# Design review: a nanobody against a Methylobacterium STAS domain

The nanobody covers one face of a helix, the neighboring strand and a proline-rich loop near the C-terminus of its target, a STAS domain-containing protein from Methylobacterium. All structures and binding effects here are computed, not measured, and may be mistaken.

Target sequence: MSKSRTLRMPAQCDLRSVQQLRDEMLAAFGGDSPVTLDCTAVERADVAFVQLVLAAERSAARRGATLTLTNRTTGLDIAFRRAGLDPSAPPTPVL

Starting nanobody: QVQLQESGGGLVQAGGSLRLSCAASGNFSSLLFTGWYRQAPGKEREFVAALFWDGSTDYADSVKGRFTISRDNAKNTVYLQMNSLKPEDTAVYYCASGSKAYWGQGTQVTVSS

This is the structural model for those sequences.
């Protein structure tokens, strides 16, 4: 019986926190449940966190699973844009 | 809130090509990735290809080198170019978003030998 898993992202989403977050995400994807990353508390993020989100995308896609980011903050969107990602636009393939 | 519509399927001879389309409507800012999946009769749905937020792609081993996923940003449409088609590619093809799984009716691809 599937149920939604919500993971609360910490205020500081950086290299020090990303290892624990990766372990939590891997455990969450071990079930057949949708996974939501609740970003309400996020004040800062760096490239390590952006790479973690991209890795979670790849795992979700292979599983046919749902991965959702909710309550994205301005600080998080700035980190995405610094990494070359537009939070409001769809992806473009790279050849 | 995101709706995805597959199109472009049909009947094709082995060795031929088809291009599938996945047109998105609704709130596009919530999409993380777009993926293609397929289901043959009596089999489980399987992953085919995905296009990710950073523009990178992934493919199932069975289609790598033959299929290419791409996007037209102006049309909010993701394509699956399928070349060198084989009878084992016969299936209903579905597209889906990572933020919400929408399994529509799909588009039938039939590859005759």
């Amino acid at each position: 019986m599937s149920k939604s898993r919500t993971l609360r992202m910490p205020a500081q989403c950086d290299l020090r926190s990303v290892q624990q977050l990766r372990d939590e995400m891997l455990a969450a994807f071990g079930g057949d449940s949708p996974v939501t990353l609740d970003c309400t508390a996020v004040e800062r993020a760096d490239v390590a966190f952006v790479q973690l989100v991209l890795a979670a995308e790849r795992s979700a896609a292979r599983r046919g699973a749902t991965l959702t980011l909710t309550n994205r903050t301005t600080g998080l969107d700035i980190a995405f844009r610094r990494a070359g990602l537009d939070p409001s636009a769809p992806p473009t393939p790279v050849l | 809130q995101v709706q995805l519509q597959e199109s472009g399927g049909g009947l094709v001879q082995a060795g031929g090509s088809l291009r599938l389309s996945c047109a998105a409507s609704g709130n596009f800012s919530s999409l993380l990735f777009t993926g293609w999946y397929r289901q043959a009769p009596g089999k489980e749905r399987e992953f085919v290809a995905a296009l990710f937020w950073d523009g990178s792609t992934d493919y199932a081993d069975s289609v790598k080198g033959r299929f290419t996923i791409s996007r037209d940003n102006a049309k909010n449409t993701v394509y699956l170019q399928m070349n060198s088609l084989k009878p084992e590619d016969t299936a209903v093809y579905y597209c889906a978003s990572g933020s919400k799984a929408y399994w529509g009716q799909g588009t039938q691809v039939t590859v005759s030998s």

Numbering is sequential along each chain rather than by an antibody scheme. Target residues are always identified as such; all others belong to the binder.

At the start, Phe33 in CDR1, Phe52 in CDR2 and framework Phe47 rest against the helix around target Ala61. Trp53 reaches target Phe80 and Leu85, while Asp54 and Asp58 form salt bridges with target Arg58 and Arg62, respectively. Each variant is built on the best design so far and compared with it.

## Variant 1: D54Y, G55M

With D54Y and G55M in CDR2, the nanobody is predicted to bind worse. Tyr54 gives up the salt bridge to target Arg58 and lies against target Phe80 and Pro87. Met55 meets target Pro91 but lacks the glycine's backbone hydrogen bond to target Val94. The binder shifts and Leu32 loses its contacts, so the new packing apparently fails to repay the losses.

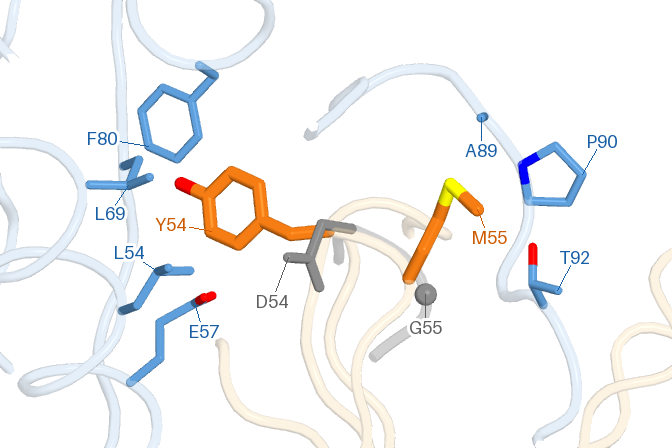
D54Y and G55M near target Leu54, Phe80 and Pro90, with the old binder laid onto the new pose, old side chains gray, new ones orange and target residues blue. Throughout, dashed lines are the polar contacts of just the one model drawn; some don't hold up in repeat predictions, and the text doesn't count them.

## Variant 2: L51M, G55F, T57H

Predicted affinity falls sharply with L51M, G55F and T57H in CDR2. Beforehand, Leu51 sits against target Pro91 and Pro93, Gly55 bonds to the backbone of target Val94, and Thr57 has no stable partner. The variant cannot be placed reliably on the target, so no new contacts explain the drop.

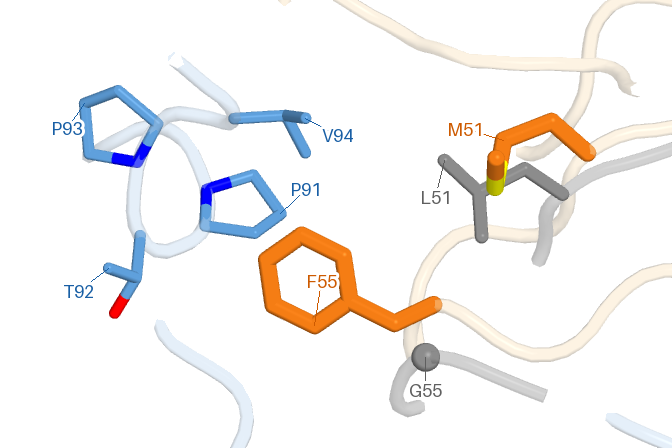
G55F and L51M beside the target loop from Pro91 to Val94.

## Variant 3: F52L, W53L, Y59F

The CDR2 combination of F52L, W53L and Y59F is predicted to be harmless, without a gain, and is not kept. Leu52 holds target Glu57 and Arg58 but releases target Ala61. Leu53 still meets target Phe80 and Leu85, Phe59 preserves the backbone hydrogen bond to target Arg62, and Asp58 adds a salt bridge to target Arg58. Leucine seems to supply enough nonpolar surface to replace the rings at 52 and 53.

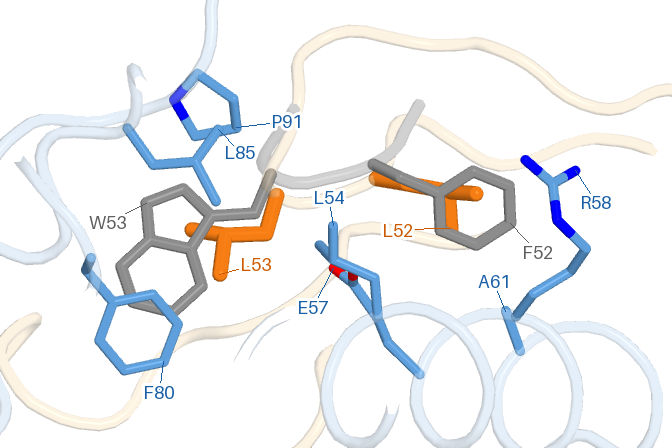
W53L and F52L among target Glu57, Arg58, Phe80 and Leu85.

## Variant 4: L32F, W53R

Pairing L32F in CDR1 with W53R in CDR2 is computed to be unfavorable. Phe32 leaves target Glu57, Leu67 and Leu69 for target Thr68. Arg53 gains a salt bridge to target Glu57 but abandons the patch around target Phe80 and Leu85, and the backbone hydrogen bonds from Phe33 and Gly55 disappear. The charge pair is probably a poor exchange for that packing and bonding.

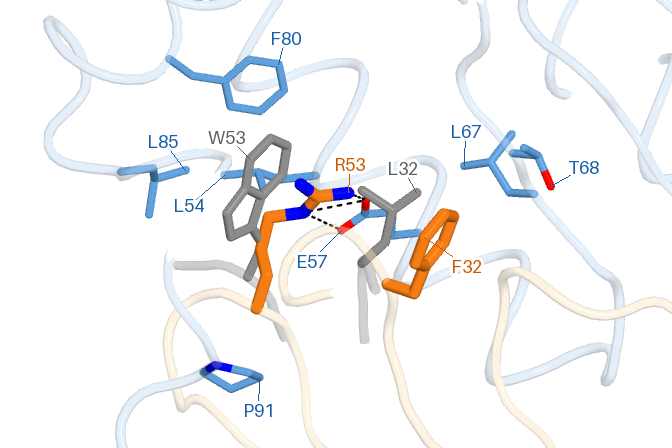
W53R and L32F with target Glu57, Thr68, Phe80 and Leu85.

## Variant 5: W53N, T57Y, K100T

A variant carrying W53N and T57Y in CDR2 and K100T in CDR3 is predicted to bind far worse. Its position on the target is uncertain. Thr57 and Lys100 make little contact to begin with, so the likeliest cause is replacing the broad, well-packed ring of Trp53 with a small polar amide.

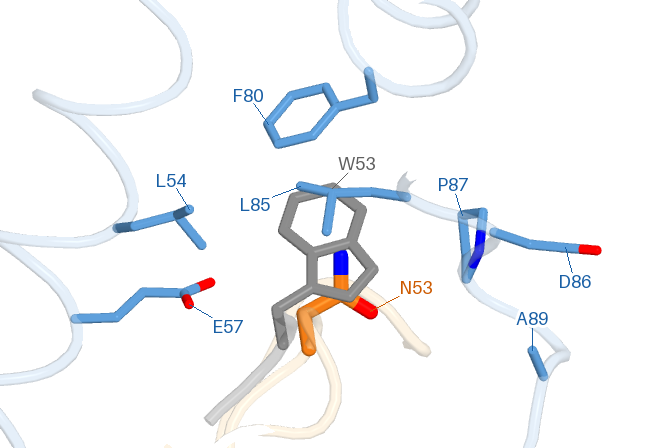
W53N near target Glu57, Phe80, Leu85 and Asp86.

## Variant 6: L32V, D54N, S99T

L32V, D54N and S99T, one in each CDR, leave predicted affinity about the same and are not carried forward. The shorter Val32 keeps target Glu57 but no longer reaches target Leu67 or Leu69. Asn54 stays against target Leu54 without the salt bridge to target Arg58, and Thr99 only grazes the strand, as serine does. Neither that bridge nor the lost packing appears essential.

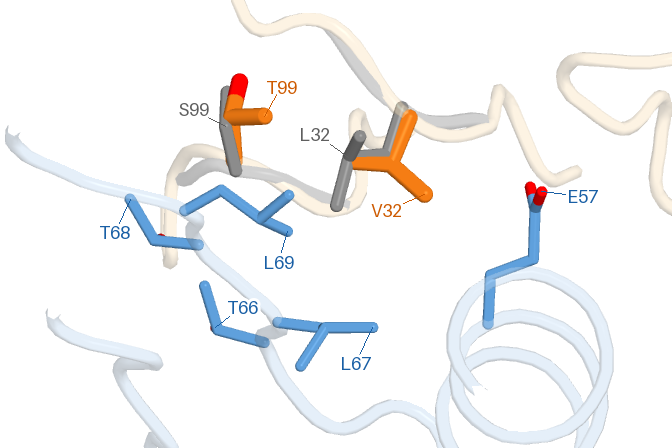
L32V and S99T beside target Glu57 and the target strand from Thr66 to Leu69.

## Variant 7: S29F, D54N, Y59R

Predicted affinity is lower when S29F in CDR1 accompanies D54N and Y59R in CDR2. Phe29 turns a glancing contact with target Ser88 into packing, Asn54 again lacks the salt bridge, and Arg59 retains the backbone bond to target Arg62. Since D54N is tolerated in variant 6, suspicion falls on the bulk at 29 or the positive charge near target Arg62, but the contacts do not settle it.

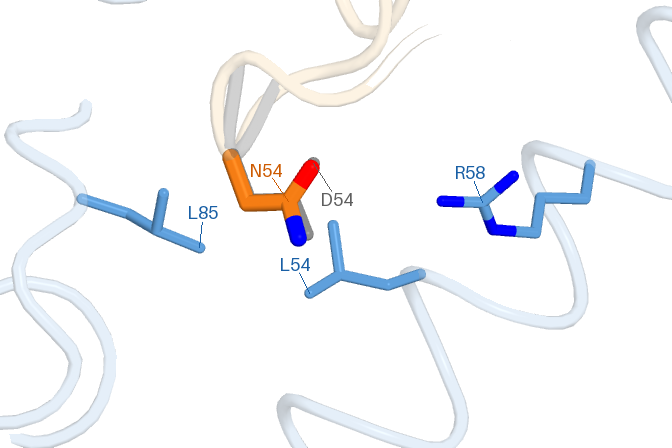
D54N with target Leu54, Arg58 and Leu85.

## Variant 8: F33G, F52L, G55R

With F33G in CDR1 and F52L and G55R in CDR2, the nanobody is predicted to bind better, and this becomes the best design so far. Gly33 gives up the ring's packing on the helix, Leu52 keeps target Glu57 and Arg58, and Arg55 trades the backbone bond to target Val94 for a light touch on target Gly84.

The binder shifts, and Leu32 loses its original contacts. Trp53 gains packing against target Val53 and Glu57, plus a further hydrogen bond to that glutamate. Removing the two rings may let the tryptophan settle closer to the helix, although no single mutation can take the credit.

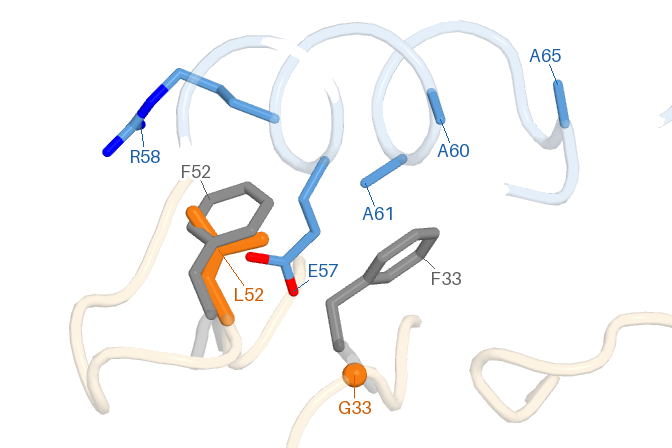
F52L and F33G facing target Glu57, Arg58, Ala60 and Ala61.

## Variant 9: S30T, Y59G

S30T in CDR1 and Y59G in CDR2 are together computed to be neutral, and neither is kept. Thr30 makes fuller contact with target Ala89 than serine does. Gly59 still hydrogen bonds to target Arg62, as expected for an interaction made through the binder's backbone.

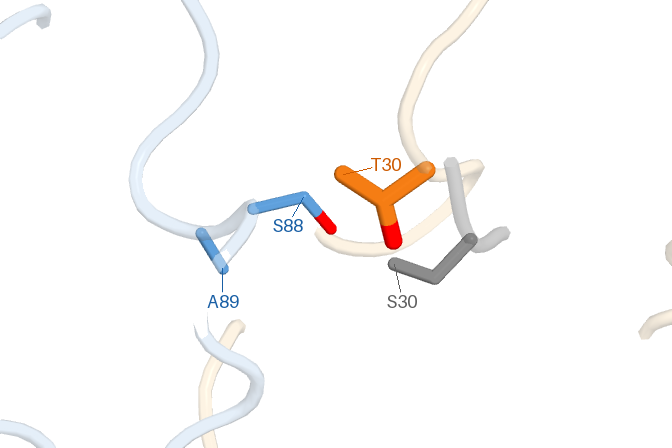
S30T next to target Ser88 and Ala89.

## Variant 10: L51M, L52N, K100R

The set of L51M and L52N in CDR2 and K100R in CDR3 is predicted to be very harmful. No dependable arrangement of the complex emerges. In the best design so far, Leu51 only brushes target Glu57, Lys100 rests on target Gly64, and Leu52 packs against target Glu57 and Arg58. Those charged residues have nonpolar stems, which plausibly suit leucine better than asparagine.

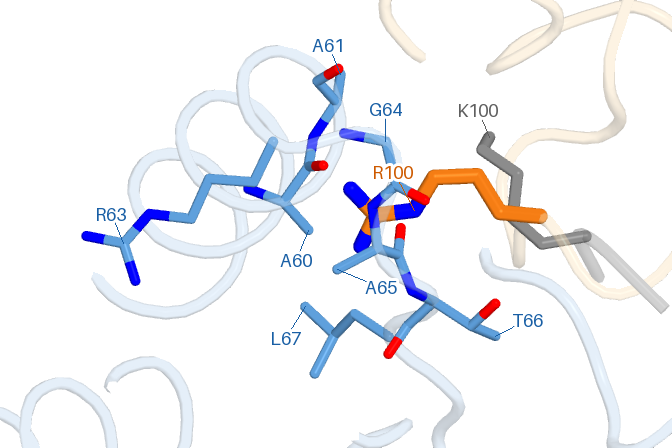
K100R near target Gly64, Ala65 and Thr66, with the variant laid onto the earlier design's pose.

## Variant 11: S29A, L52I

Predicted affinity falls with S29A in CDR1 and L52I in CDR2. Ala29 remains at the fringe of the target loop, and Ile52 meets target Glu57 and Arg58 just as leucine does, so the contacts offer no clear explanation. Isoleucine branches closer to the backbone and may fit less comfortably, but S29A could also be responsible.

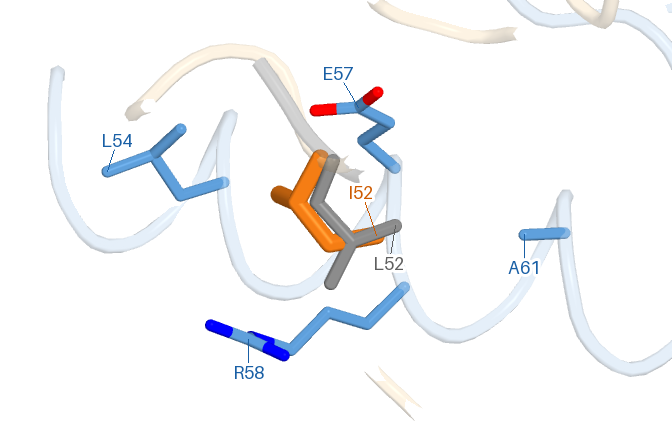
L52I with target Leu54, Glu57, Arg58 and Ala61.

## Variant 12: T57I, A101V

After T57I in CDR2 and A101V in CDR3, predicted binding is essentially unchanged, and the pair is set aside. Ile57 loses a faint contact with target Arg58, and Asp58 stops packing against that arginine. Val101 just reaches target Thr66, where alanine has no stable contact. Both mutated positions look peripheral.

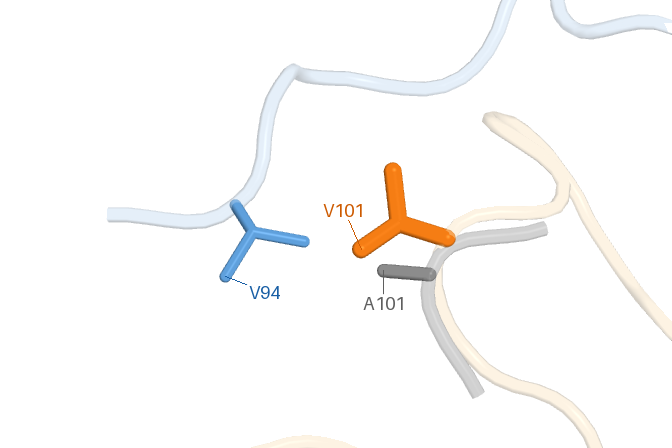
A101V shown with target Val94.

## Variant 13: S29T, G33D, D58Q

Combining S29T and G33D in CDR1 with D58Q in CDR2 gives a much lower predicted affinity. The complex is too uncertain to read, but the earlier contacts suggest two causes. Neutral Gln58 cannot reproduce the salt bridges from Asp58 to target Arg58 and Arg62, and Asp33 would bring a negative charge near target Glu57. Ser29 has only a marginal contact to lose.

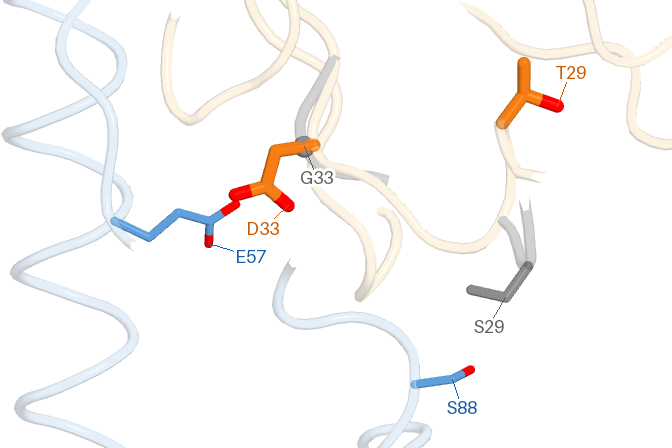
G33D and S29T near target Glu57 and Ser88, with the variant laid onto the earlier design's pose.

## Variant 14: S30A, L52G

S30A in CDR1 with L52G in CDR2 is computed to be strongly unfavorable. The binder has no trustworthy placement. Ser30 merely skims target Ala89, so the more probable cause is glycine at 52, which removes the side chain lying against target Glu57 and Arg58 and may loosen CDR2.

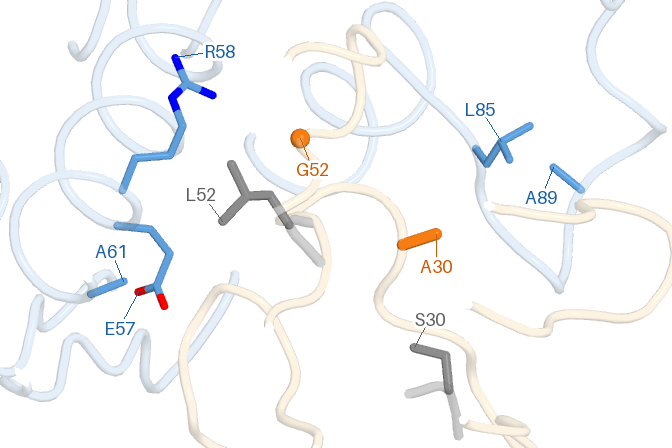
L52G and S30A with target Glu57, Arg58 and Ala89.

## Variant 15: S99E, A101R

Predicted affinity rises with S99E and A101R in CDR3, and both join the best design so far. Position 99 exchanges a backbone hydrogen bond to target Thr66 for packing against target Pro91. Arg101 lightly touches target Gly64, Ala65 and Thr66, whereas alanine has no steady partner. Neither new charge forms a salt bridge with the target, so longer reach may matter, though these modest contacts explain the gain only partly.

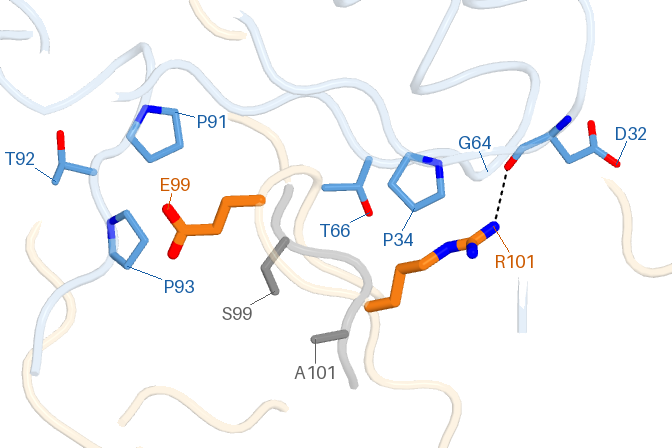
S99E and A101R with target Gly64, Thr66 and Pro91.

## Variant 16: L32V, W53S, T57Q

The nanobody is predicted to bind much worse with L32V in CDR1 and W53S and T57Q in CDR2. Beforehand, Trp53 spans the target's helix, strand and loop. Ser53 keeps the hydrogen bonds to target Glu57 but none of that packing, which suggests the bonds alone are insufficient. The binder also shifts, Val32 leaves target Asp86 and Ala89, and Glu99 leaves target Pro91. Position 57 stays marginal.

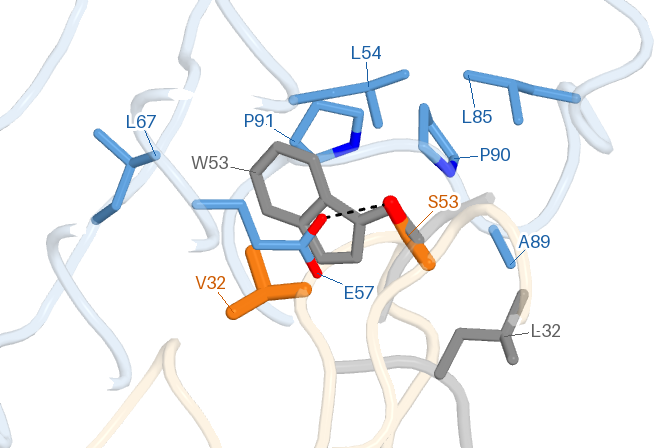
W53S and L32V among target Leu54, Glu57, Leu67 and Pro91.

## Variant 17: N27H, D58L, K100A

N27H, D58L and K100A, spread across the three CDRs, are predicted to be severely harmful together. His27 loses the asparagine's contact with target Val94, and Ala100 loses a slight one with target Thr66. Leu58 lies against target Arg62 but cannot form the aspartate's salt bridges, and as the binder moves, Tyr59 loses its backbone bond. Alongside variant 13, this points to a need for negative charge at 58.

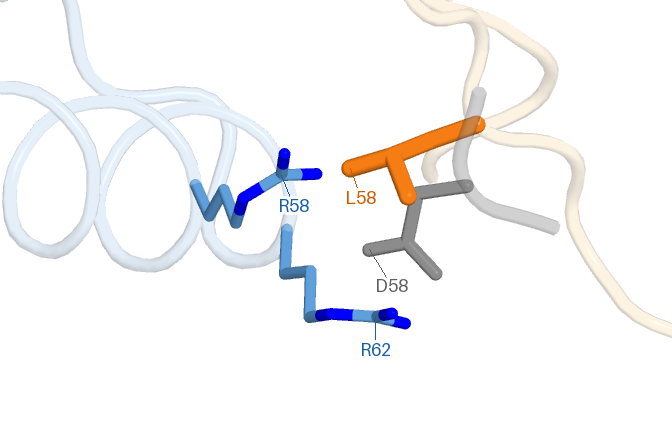
D58L beside target Arg58 and Arg62.

## Variant 18: N27T, G33S, L52P

With N27T and G33S in CDR1 and L52P in CDR2, predicted affinity falls steeply. No reliable complex shows what becomes of the Asn27 contact with target Val94 or the light Gly33 contact with target Glu57. Proline restricts the backbone and could disturb both the helix packing at 52 and neighboring Trp53, though the other mutations may contribute.

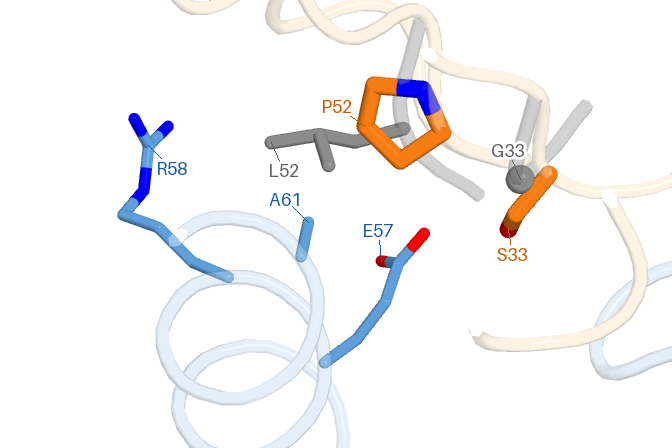
L52P and G33S near target Glu57, Arg58 and Ala61, with the variant laid onto the earlier design's pose.

## What this target wants from a binder

The best design overall is variant 15, which carries F33G, F52L, G55R, S99E and A101R. It is predicted to bind better than the starting nanobody, with moderate confidence in the modelled interface.

Final sequence: QVQLQESGGGLVQAGGSLRLSCAASGNFSSLLGTGWYRQAPGKEREFVAALLWDRSTDYADSVKGRFTISRDNAKNTVYLQMNSLKPEDTAVYYCASGEKRYWGQGTQVTVSS

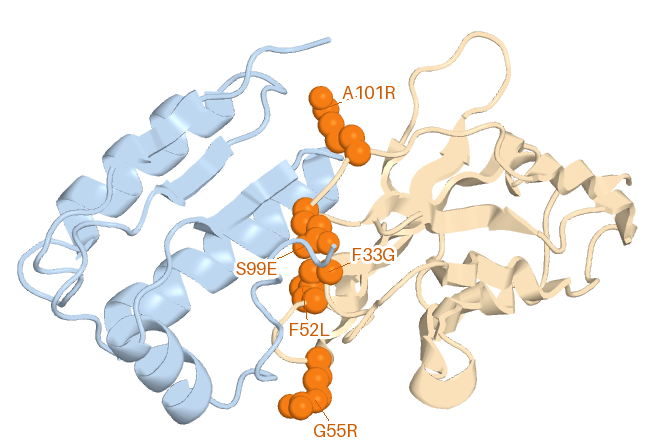
The whole final complex, with the target pale blue, the binder pale orange and side chains that differ from the start as orange spheres.

The predictions favor an interface centered on CDR2, with a large hydrophobic residue at 53. In the final design, Trp53 packs against target Val53, Leu54 and Glu57 in the helix, target Leu67 and Leu69 in the strand, and the target loop from Ala89 to Pro91. Leucine is tolerated there in the starting design. Position 52 appears to suit leucine or the original phenylalanine against the helix, and position 58 an aspartate that pairs with target Arg58 and Arg62.

Around this center, framework Tyr37 and Phe47 hold the end of the helix, while Tyr59 and Gly98 bond through their backbones to target Arg62 and Leu67. Arg55 ends up in a salt bridge with target Asp86. The predictions favor Gly33, Leu52 and Arg55 as one group and Glu99 with Arg101 as another, without separating their members. Framework Lys64 lies close to target Arg62, a possible repulsion that no variant tests.

The predictions argue against small polar or charged residues at 53, against asparagine, glycine, proline and perhaps isoleucine at 52, and against removing the negative charge at 58. Every variant combines mutations, so these preferences are inferred from recurring patterns.